The starting design is a 90-residue minibinder aimed at an anti-sigma factor antagonist from Acidobacteriota; the target sequence may cover just one domain.

Target: MRITARFADDIAIVSLSGKFLAGSDGPYLRQKVKDFIDAGTKKLVIDFADVPYIDSTGLGFLAGTRVTAQNASVRMVLSNINVHVRKILDDVKLSQFFVIAPDEAAALAKVNELEPATPDSPPEAAAPKPRGRKAAANPTEPS

Starting design: SQEVLKEIKRIAEENGFKAEIKGDFVYIKIKGYYYDEDEGKIKEVIIDMRVDRREVTVEIGELPEQLINIEMKDIIRLAQLFVELLRADN

In silico complex, binder last:
């Protein structure tokens, strides 16, 4: 899988080319998105126009990448998802997990509309949970 | 404008990269070095950057995960700087 980046205004557009397979492609994309985040990118479009196929493990890496982006307040939109990739997303019930646009123009408009804290970051999401049963309740674990 | 393209070329050259203006474009070649474990030696790779009107393109390809002399985030920051210079010119 090859990556080309385009930068226009305050948006990074990451175009992927070739099959998206779990072997090295998922970790590679995850690292490159981290590089964009570390460089200060806040608006990210990932373009799938030249991606004919993705396997289920590759979708797992893509989902993890979206969580990482959201935790860093980076808006992420996927563009040009073909019918084969869309079917795989639907089959594993991840279609609603991503913000998807039909083409680049729509993706650029959408990434400008999104709020940095999308649905996974409500202020009250961390409901209280019992903390008194942590593993260190006088642990047998030294150092 | 040609003045902003000349400034972009100067900044790229001050960073040690080769840069050429061709028409309304600036073509920048960034030389990276990496350790090739299979061959047991240091090798080089060229990262192409093209500056165009209001857009910067970087060919990332299948670059090694880490380069010795340059971090990918610094290339991205440079591209973002050039986009800002292009916007300020208009």
């Amino acid at each position: 899988m090859r990556i080309t980046a385009r930068f226009a205004d305050d948006i990074a557009i990451v175009s992927l080319s070739g099959k998206f397979l779990a072997g090295s492609d998922g970790p590679y994309l995850r690292q490159k998105v981290k590089d964009f985040i570390d460089a200060g990118t806040k608006k990210l479009v990932i373009d799938f126009a030249d991606v004919p196929y993705i396997d289920s493990t590759g979708l797992g890496f893509l989902a993890g990448t979206r969580v990482t982006a959201q935790n860093a307040s980076v808006r992420m939109v996927l563009s040009n998802i073909n019918v084969h990739v869309r079917k795989i997303l639907d089959d594993v019930k991840l279609s609603q997990f991503f913000v998807i646009a039909p083409d680049e123009a729509a993706a650029l408009a959408k990434v400008n509309e999104l709020e940095p804290a999308t649905p996974d970051s409500p202020p009250e999401a961390a409901a209280p949970k019992p903390r008194g049963r942590k593993a260190a309740a006088n642990p047998t674990e030294p150092s | 404008s040609q003045e902003v393209l000349k400034e972009i070329k100067r900044i790229a050259e001050e960073n040690g990269f080769k840069a050429e203006i061709k028409g309304d474009f600036v073509y920048i070649k960034i030389k990276g070095y990496y350790y090739d474990e299979d061959e047991g030696k240091i090798k080089e790779v060229i990262i192409d950057m093209r500056v165009d009107r209001r857009e910067v393109t970087v060919e990332i390809g299948e670059l090694p995960e880490q380069l010795i002399n340059i971090e990918m985030k610094d290339i991205i920051r440079l591209a973002q700087l050039f986009v800002e210079l292009l916007r300020a010119d208009n």

Every structure and binding outcome here is computed, not measured.

The binder's fourth strand lies along a target strand, with backbone hydrogen bonds from binder Val56, Val58 and Ile60 to target Phe7, Ala5 and Ile3, respectively. Its second helix covers target Phe7 and a helical patch formed by Asp35, Phe36, Asp38 and Ala39, while binder Arg87 makes a salt bridge with target Asp9.

Each mutant carries a substitution in the binder and is compared with the reference, the best design up to that point.

## Val83→Ile

Q: Val83, in the second helix, touches target Phe7, Ala8 and Asp9. How would you describe the impact of Val83→Ile on binding?

A: Strongly negative, the prediction says. Isoleucine still meets Phe7 and Asp9 but loses Ala8, and binder Glu59 no longer rests against target Thr4. The site may be too snug for an extra carbon.

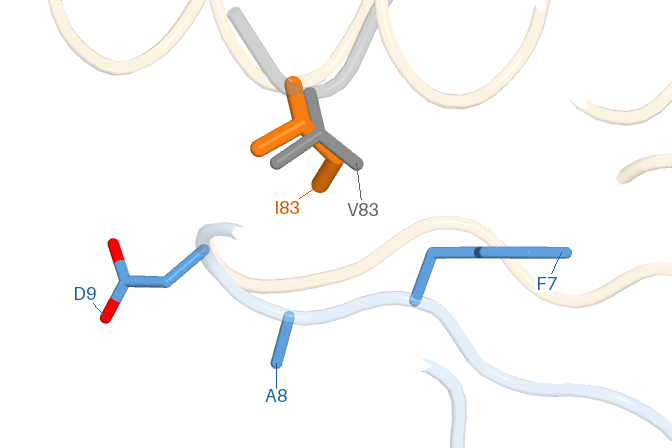
Val83→Ile beside target Phe7, Ala8 and Asp9, with the old side chain gray, the new one orange and target residues blue. The close-ups each come from a single predicted structure, whose polar contacts are dashed; the discussion ignores those that don't recur across predictions.

## Gly61→Phe

Q: Gly61, in the loop after the fourth strand, hydrogen-bonds through its backbone to target Ile3 and Tyr28. Does Gly61→Phe weaken or strengthen the association?

A: It is predicted to weaken it. Phenylalanine reaches target Arg2 and keeps the Tyr28 bond, but the Ile3 bond goes, as does binder Ile60's contact with target Phe36. Glycine's flexibility probably helps the backbone fit here.

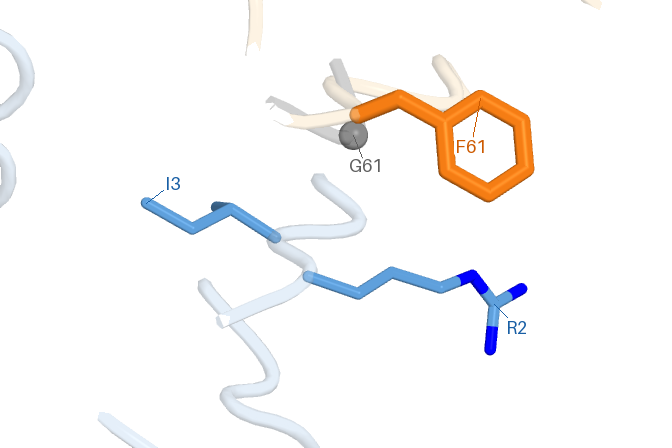
Gly61→Phe with target Arg2 and Ile3.

## Val58→Met

Q: Val58, in the fourth strand, pairs with target Ala5 and leans against Phe7. Is the Val58→Met mutant a weaker or stronger partner for the target?

A: Weaker, according to the model. Methionine keeps both contacts, but binder Glu59 loses its hydrogen bond to target Thr4. The longer side chain may disturb how the strands meet.

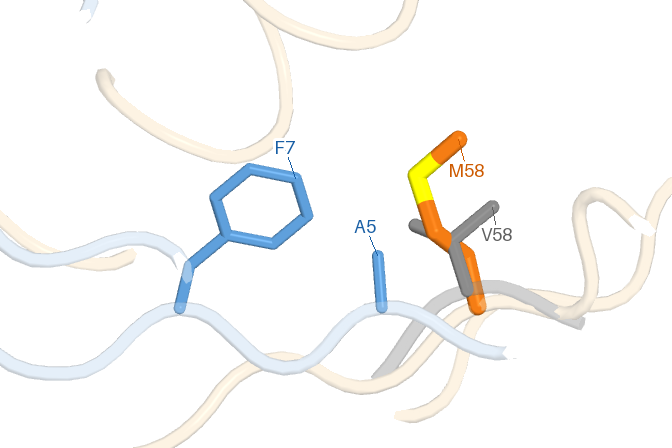
Val58→Met with target Ala5 and Phe7.

## Val83→Trp

Q: Can you tell me whether Val83→Trp, at the helix position facing target Phe7, Ala8 and Asp9, improves or worsens binding?

A: It greatly worsens predicted binding. The mutant cannot be placed reliably on the target, plausibly because an indole ring is far too large for valine's space.

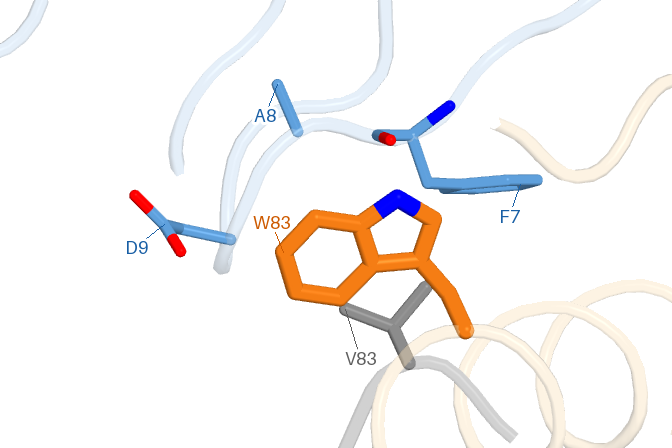
Val83→Trp with target Phe7, Ala8 and Asp9.

## Val58→Trp

Q: Val58→Trp puts a large ring at the strand position touching target Ala5 and Phe7. Does this mutant bind more tightly or more loosely than the reference?

A: It is expected to bind far more loosely, and no dependable binding arrangement emerges. Together with methionine, this suggests that added bulk obstructs the strand pairing.

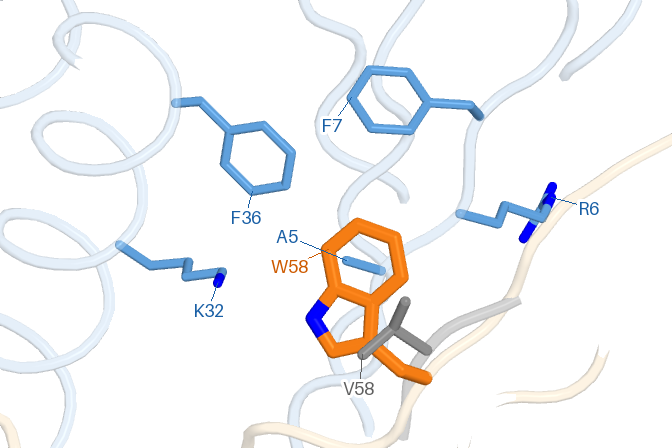
Val58→Trp with target Ala5, Arg6, Phe7, Lys32 and Phe36.

## Val83→Met

Q: Does Val83→Met, a flexible replacement for the valine against target Phe7, Ala8 and Asp9, disrupt the association?

A: Yes, predicted association suffers, though less than with isoleucine or tryptophan. Methionine retains valine's partners, so the contacts do not explain the drop. Flexibility may soften the cost of being larger than valine.

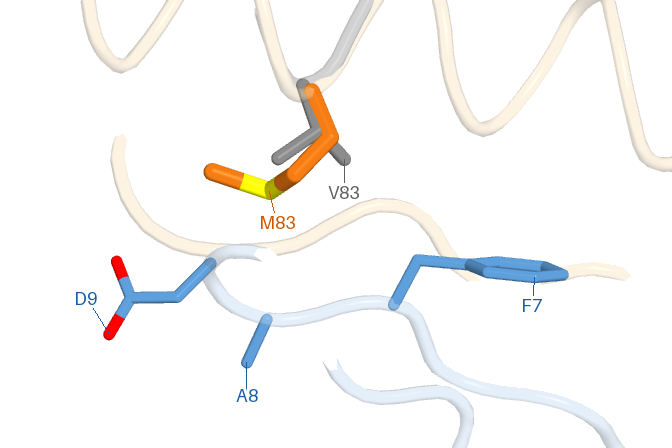
Val83→Met with target Phe7, Ala8 and Asp9.

## Glu65→Met

Q: Glu65, in a binder loop, only grazes target Gln31 and Lys32. What impact does Glu65→Met have on binding?

A: A positive one, by prediction. Methionine settles against Pro27, Tyr28 and Gln31 in the target helix. Proline and tyrosine rings offer nonpolar surface that likely suits it better than a carboxylate. This mutant becomes the reference.

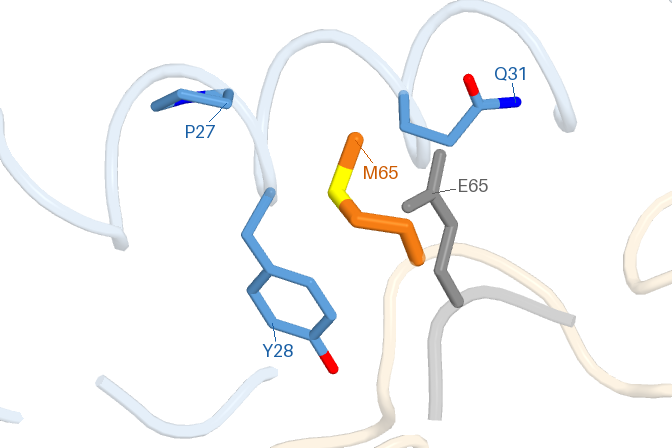
Glu65→Met with target Pro27, Tyr28 and Gln31.

## Val58→Ala

Q: Val58→Ala shortens the strand residue that pairs with target Ala5 and touches Phe7. Does it weaken or strengthen the association?

A: It strengthens the modelled association, and the strand slides by two residues. Ala58 now pairs with target Phe7, replacing binder Val56. Binder Ile60 pairs with target Ala5 and touches Phe7, while binder Thr57 moves from target Arg6 to Ala8. The salt bridge from binder Glu55 to Arg6 is lost.

A small side chain probably permits this new register, which fits the poor showing of larger ones. Ala58 joins Met65 in the reference.

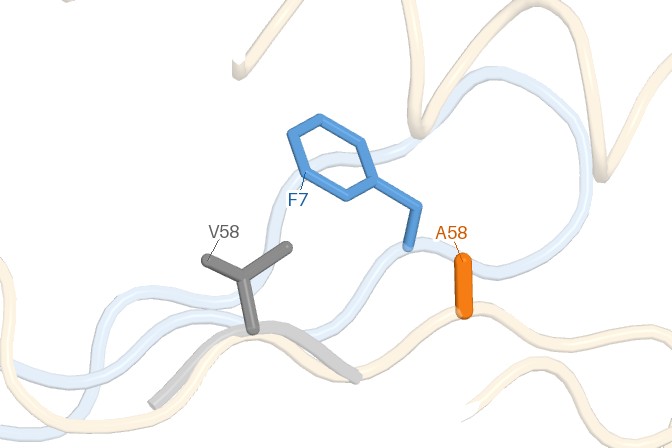
Val58→Ala with target Phe7, the old binder superimposed on the new pose.

## Val56→Phe

Q: Strand residue Val56 now only brushes target Phe7, Ala8 and Asp9. Is the Val56→Phe mutant a weaker or stronger partner?

A: Apparently neither, in the model. Phenylalanine makes equally faint contact, suggesting that this position now lies at the fringe of the interface. Valine stays.

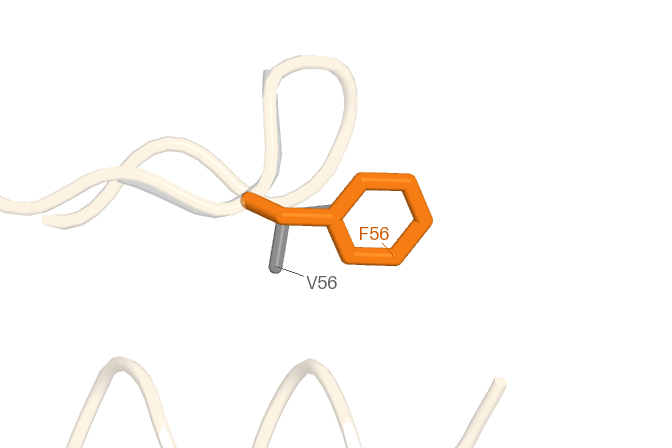
Val56→Phe, with no target residue near enough to draw.

## Pro64→Glu

Q: The backbone of loop residue Pro64 hydrogen-bonds to target Lys32. Can you tell me whether Pro64→Glu improves or worsens binding?

A: Predicted binding worsens sharply, with no trustworthy placement on the target. Glutamate might seem a good match for lysine, but proline's ring probably holds the loop in the shape the backbone contact needs.

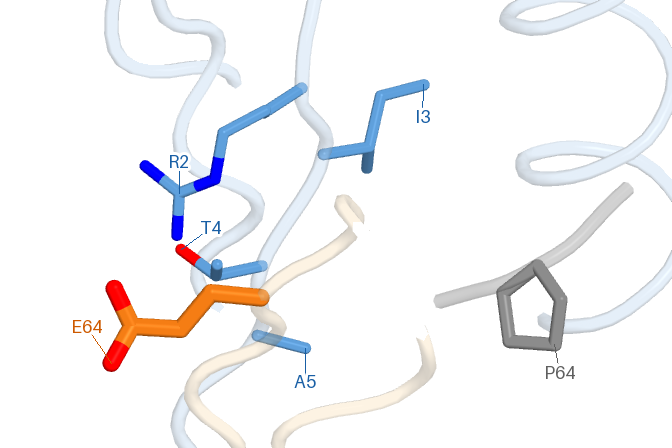
Pro64→Glu superimposed on the reference pose, with target Arg2, Ile3, Thr4 and Ala5.

## Met72→Lys

Q: Met72, in the second helix, lies against target Asp35. Does the Met72→Lys mutant bind more tightly or more loosely than the reference?

A: Far more loosely, the computation suggests, and its position on the target is uncertain. Although lysine could pair with aspartate, methionine's nonpolar bulk may matter more, either at the interface or within the binder.

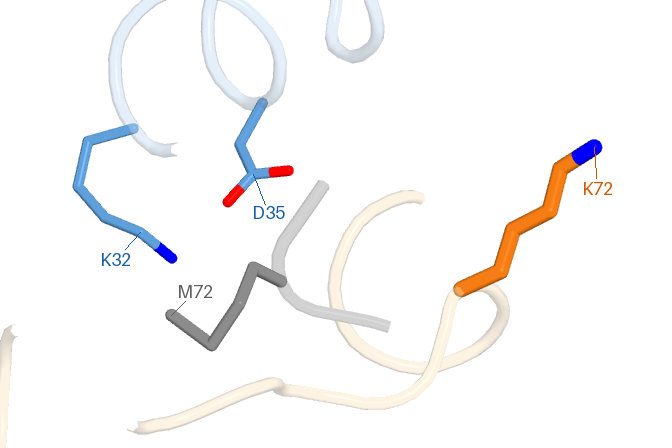
Met72→Lys superimposed on the reference pose, with target Lys32 and Asp35.

## Leu63→Arg

Q: Loop residue Leu63 makes backbone hydrogen bonds to target Ile3 and Tyr28 and nestles against Lys32 and Phe36. Does Leu63→Arg disrupt the association?

A: Yes, severely, in the prediction. Arginine turns to target Met1, Ser24, Asp25 and Tyr28, making a salt bridge with Asp25. The binder shifts, and its strand slips back toward the starting register. Leucine probably anchors the newer register beside Phe36, a role the new polar contacts do not replace.

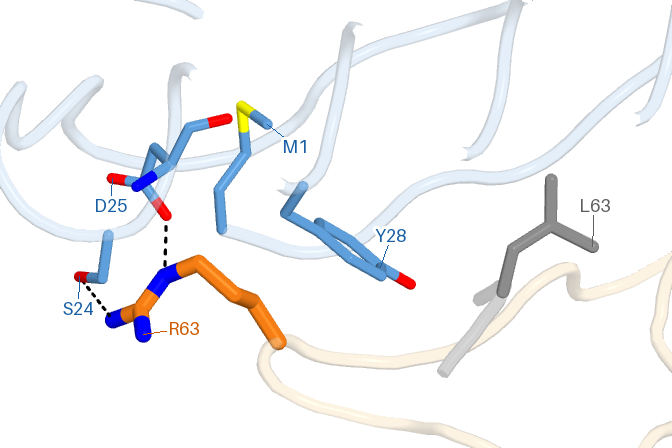
Leu63→Arg with target Met1, Ser24, Asp25 and Tyr28, the old binder superimposed on the new pose.

## Ile76→Arg

Q: Ile76, in the second helix, sits among target Phe7, Asp35, Phe36 and Ala39. How would you describe the impact of Ile76→Arg?

A: Very negative for predicted binding, leaving no convincing complex. Burying a long, charged side chain between phenylalanines is likely costly, even with Asp35 nearby.

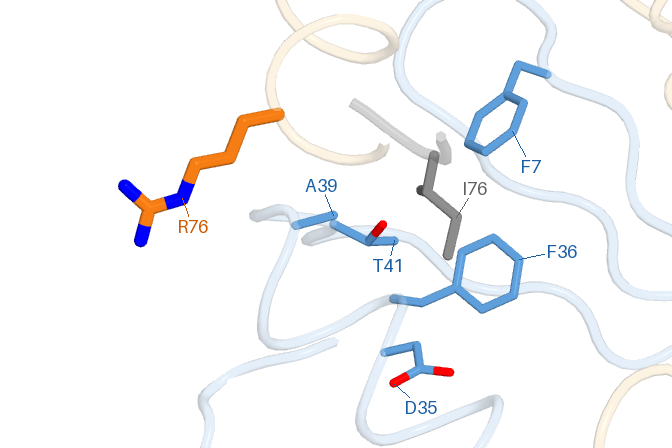
Ile76→Arg superimposed on the reference pose, with target Phe7, Asp35, Phe36, Ala39 and Thr41.

## Met72→Gln

Q: Met72→Gln places a neutral polar residue at the helix position against target Asp35. Does it weaken or strengthen the association?

A: It is predicted to weaken it greatly. The binder adopts another pose, in which glutamine has no lasting target contact. Since lysine also fares badly, the likely problem is loss of hydrophobic character rather than charge alone.

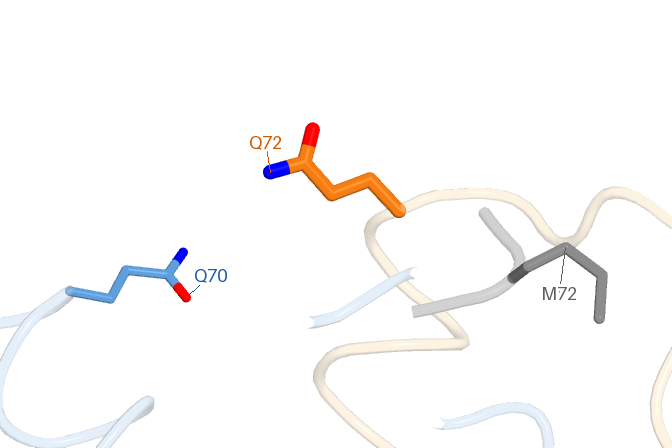
Met72→Gln with target Gln70, the old binder superimposed on the new pose.

## Gln80→Trp

Q: In the reference, helix residue Gln80 makes only glancing contact with target Phe7 and Thr41. Is the Gln80→Trp mutant a weaker or stronger partner?

A: Stronger, the model indicates. Tryptophan spreads across target Phe7, Asp10, Ile11, Ala12 and Thr41, and hydrogen-bonds to Thr41. Binder Ala58 also gains side-chain contact with Phe7, although binder Met65 loses target Gln31. The indole seems to fill a partly nonpolar hollow that glutamine leaves open. Trp80 is carried into the reference.

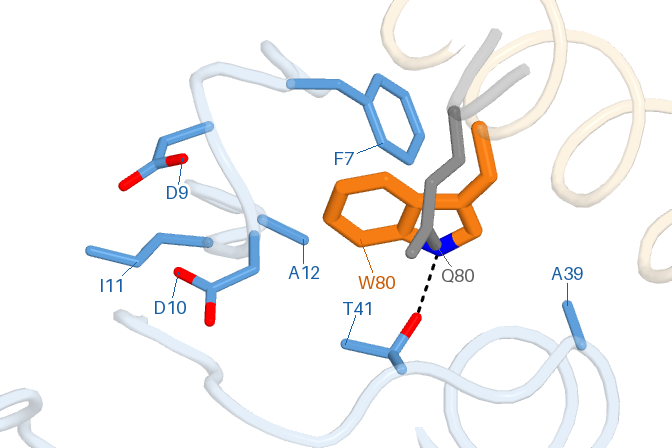
Gln80→Trp with target Phe7, Asp9, Asp10, Ile11, Ala12, Ala39 and Thr41.

## Arg77→Leu

Q: Helix residue Arg77 hydrogen-bonds to the backbone of target Asp38 and touches Ala39. Does Arg77→Leu improve or worsen binding?

A: It worsens computed binding considerably. Leucine keeps Ala39 but cannot supply the hydrogen bond, which probably secures the binder at the end of the target helix. Farther away, binder Leu63 loses its bond to target Tyr28, and binder Met65 leaves target Pro27.

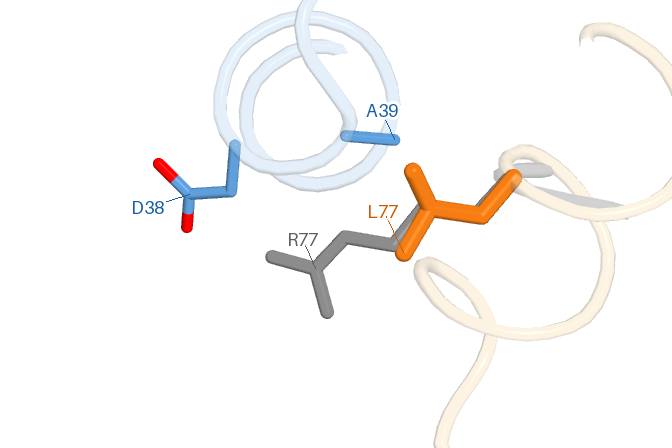
Arg77→Leu with target Asp38 and Ala39.

## Ala79→Tyr

Q: Ala79, in the second helix, touches target Phe7. Does the Ala79→Tyr mutant bind more tightly or more loosely than the reference?

A: Much more loosely, by prediction. Tyrosine keeps Phe7 and adds a hydrogen bond to the backbone of target Asp9, but the binder's loop contacts rearrange. Leu63 loses target Thr4 and Tyr28, Met65 trades target Pro27 for Ile3, and Gln66 meets Tyr28. The ring may wedge the binder out of its preferred seat.

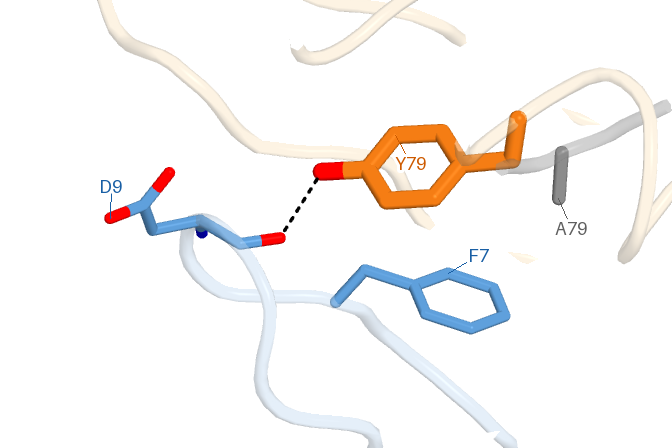
Ala79→Tyr with target Phe7 and Asp9.

## Ile60→Leu

Q: Strand residue Ile60 pairs with target Ala5 and rests against Phe7. Does Ile60→Leu disrupt the association?

A: No, predicted association is essentially unaffected. Leucine preserves both contacts, though binder Leu63 loses touch with target Thr4. Either aliphatic shape seems to serve, and isoleucine stays.

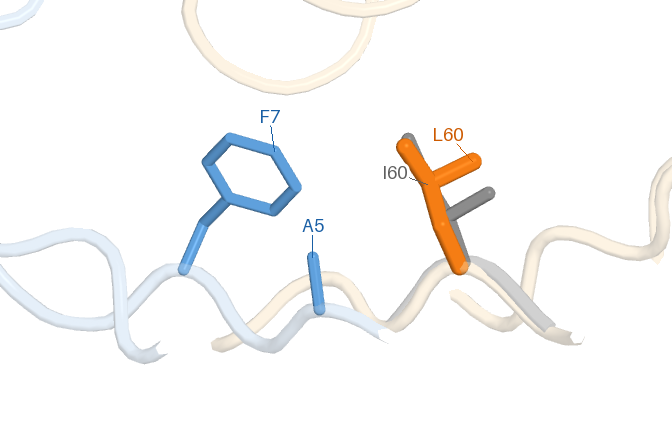
Ile60→Leu with target Ala5 and Phe7, the old binder superimposed on the new pose.

## Glu59→Lys

Q: Strand residue Glu59 lies against target Arg6. What is the impact of Glu59→Lys on binding?

A: Heavily negative, in the model. Lysine finds no stable target partner and the binder shifts, separating its Ala58 side chain from target Phe7 and its Leu63 side chain from target Ile3 and Thr4. Repulsion between lysine and Arg6 is a plausible cause.

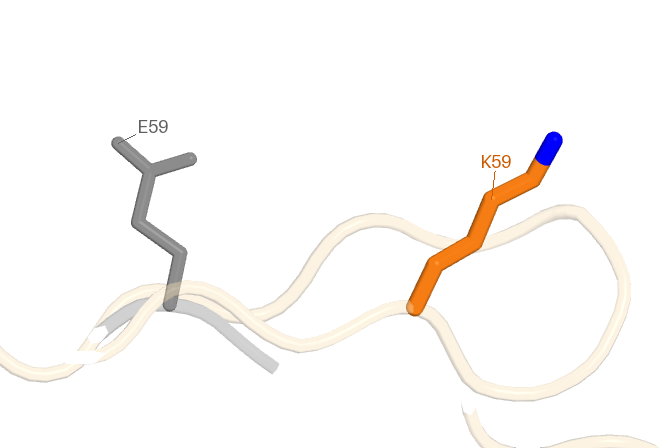
Glu59→Lys, the old binder superimposed on the new pose, with no target residue near enough to draw.

## The resulting design

The best design overall is Val58→Ala + Glu65→Met + Gln80→Trp. It is predicted to bind far better than the start, with a confidently modelled interface.

Final design: SQEVLKEIKRIAEENGFKAEIKGDFVYIKIKGYYYDEDEGKIKEVIIDMRVDRREVTAEIGELPMQLINIEMKDIIRLAWLFVELLRADN

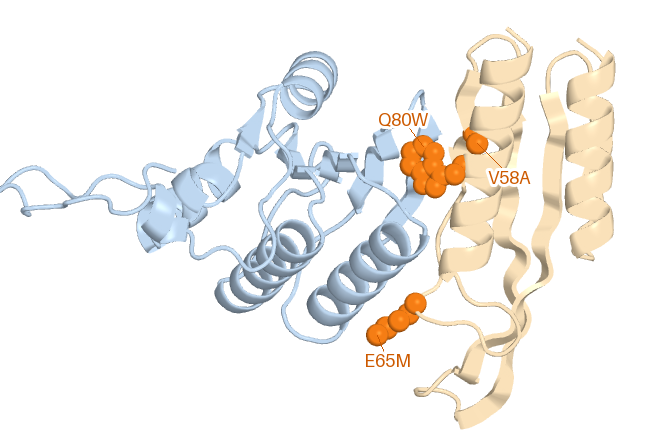
The whole final complex, with the target pale blue, the binder pale orange and side chains that differ from the start as orange spheres.

## What this target wants

The predictions favor a strand and loop whose backbones pair with target Phe7, Ala5 and Ile3 through binder positions 58, 60 and 63. That arrangement does best with alanine at 58, isoleucine or leucine at 60, and glutamate rather than lysine at 59, facing target Arg6. In the loop, they favor leucine at 63 against target Phe36, proline at 64, and methionine at 65 over target Pro27 and Tyr28.

On the binder's helix, they favor hydrophobic residues at 72 and 76, arginine at 77 to reach the backbone of target Asp38, and tryptophan at 80 between target Phe7 and Thr41. Neighboring positions do best kept compact, with alanine at 79 and valine at 83.

The changes to avoid, on these predictions, are added bulk at 58, 61, 79 or 83 and polar replacements at 63, 64, 72 or 76, even where a nearby target charge seems to invite one.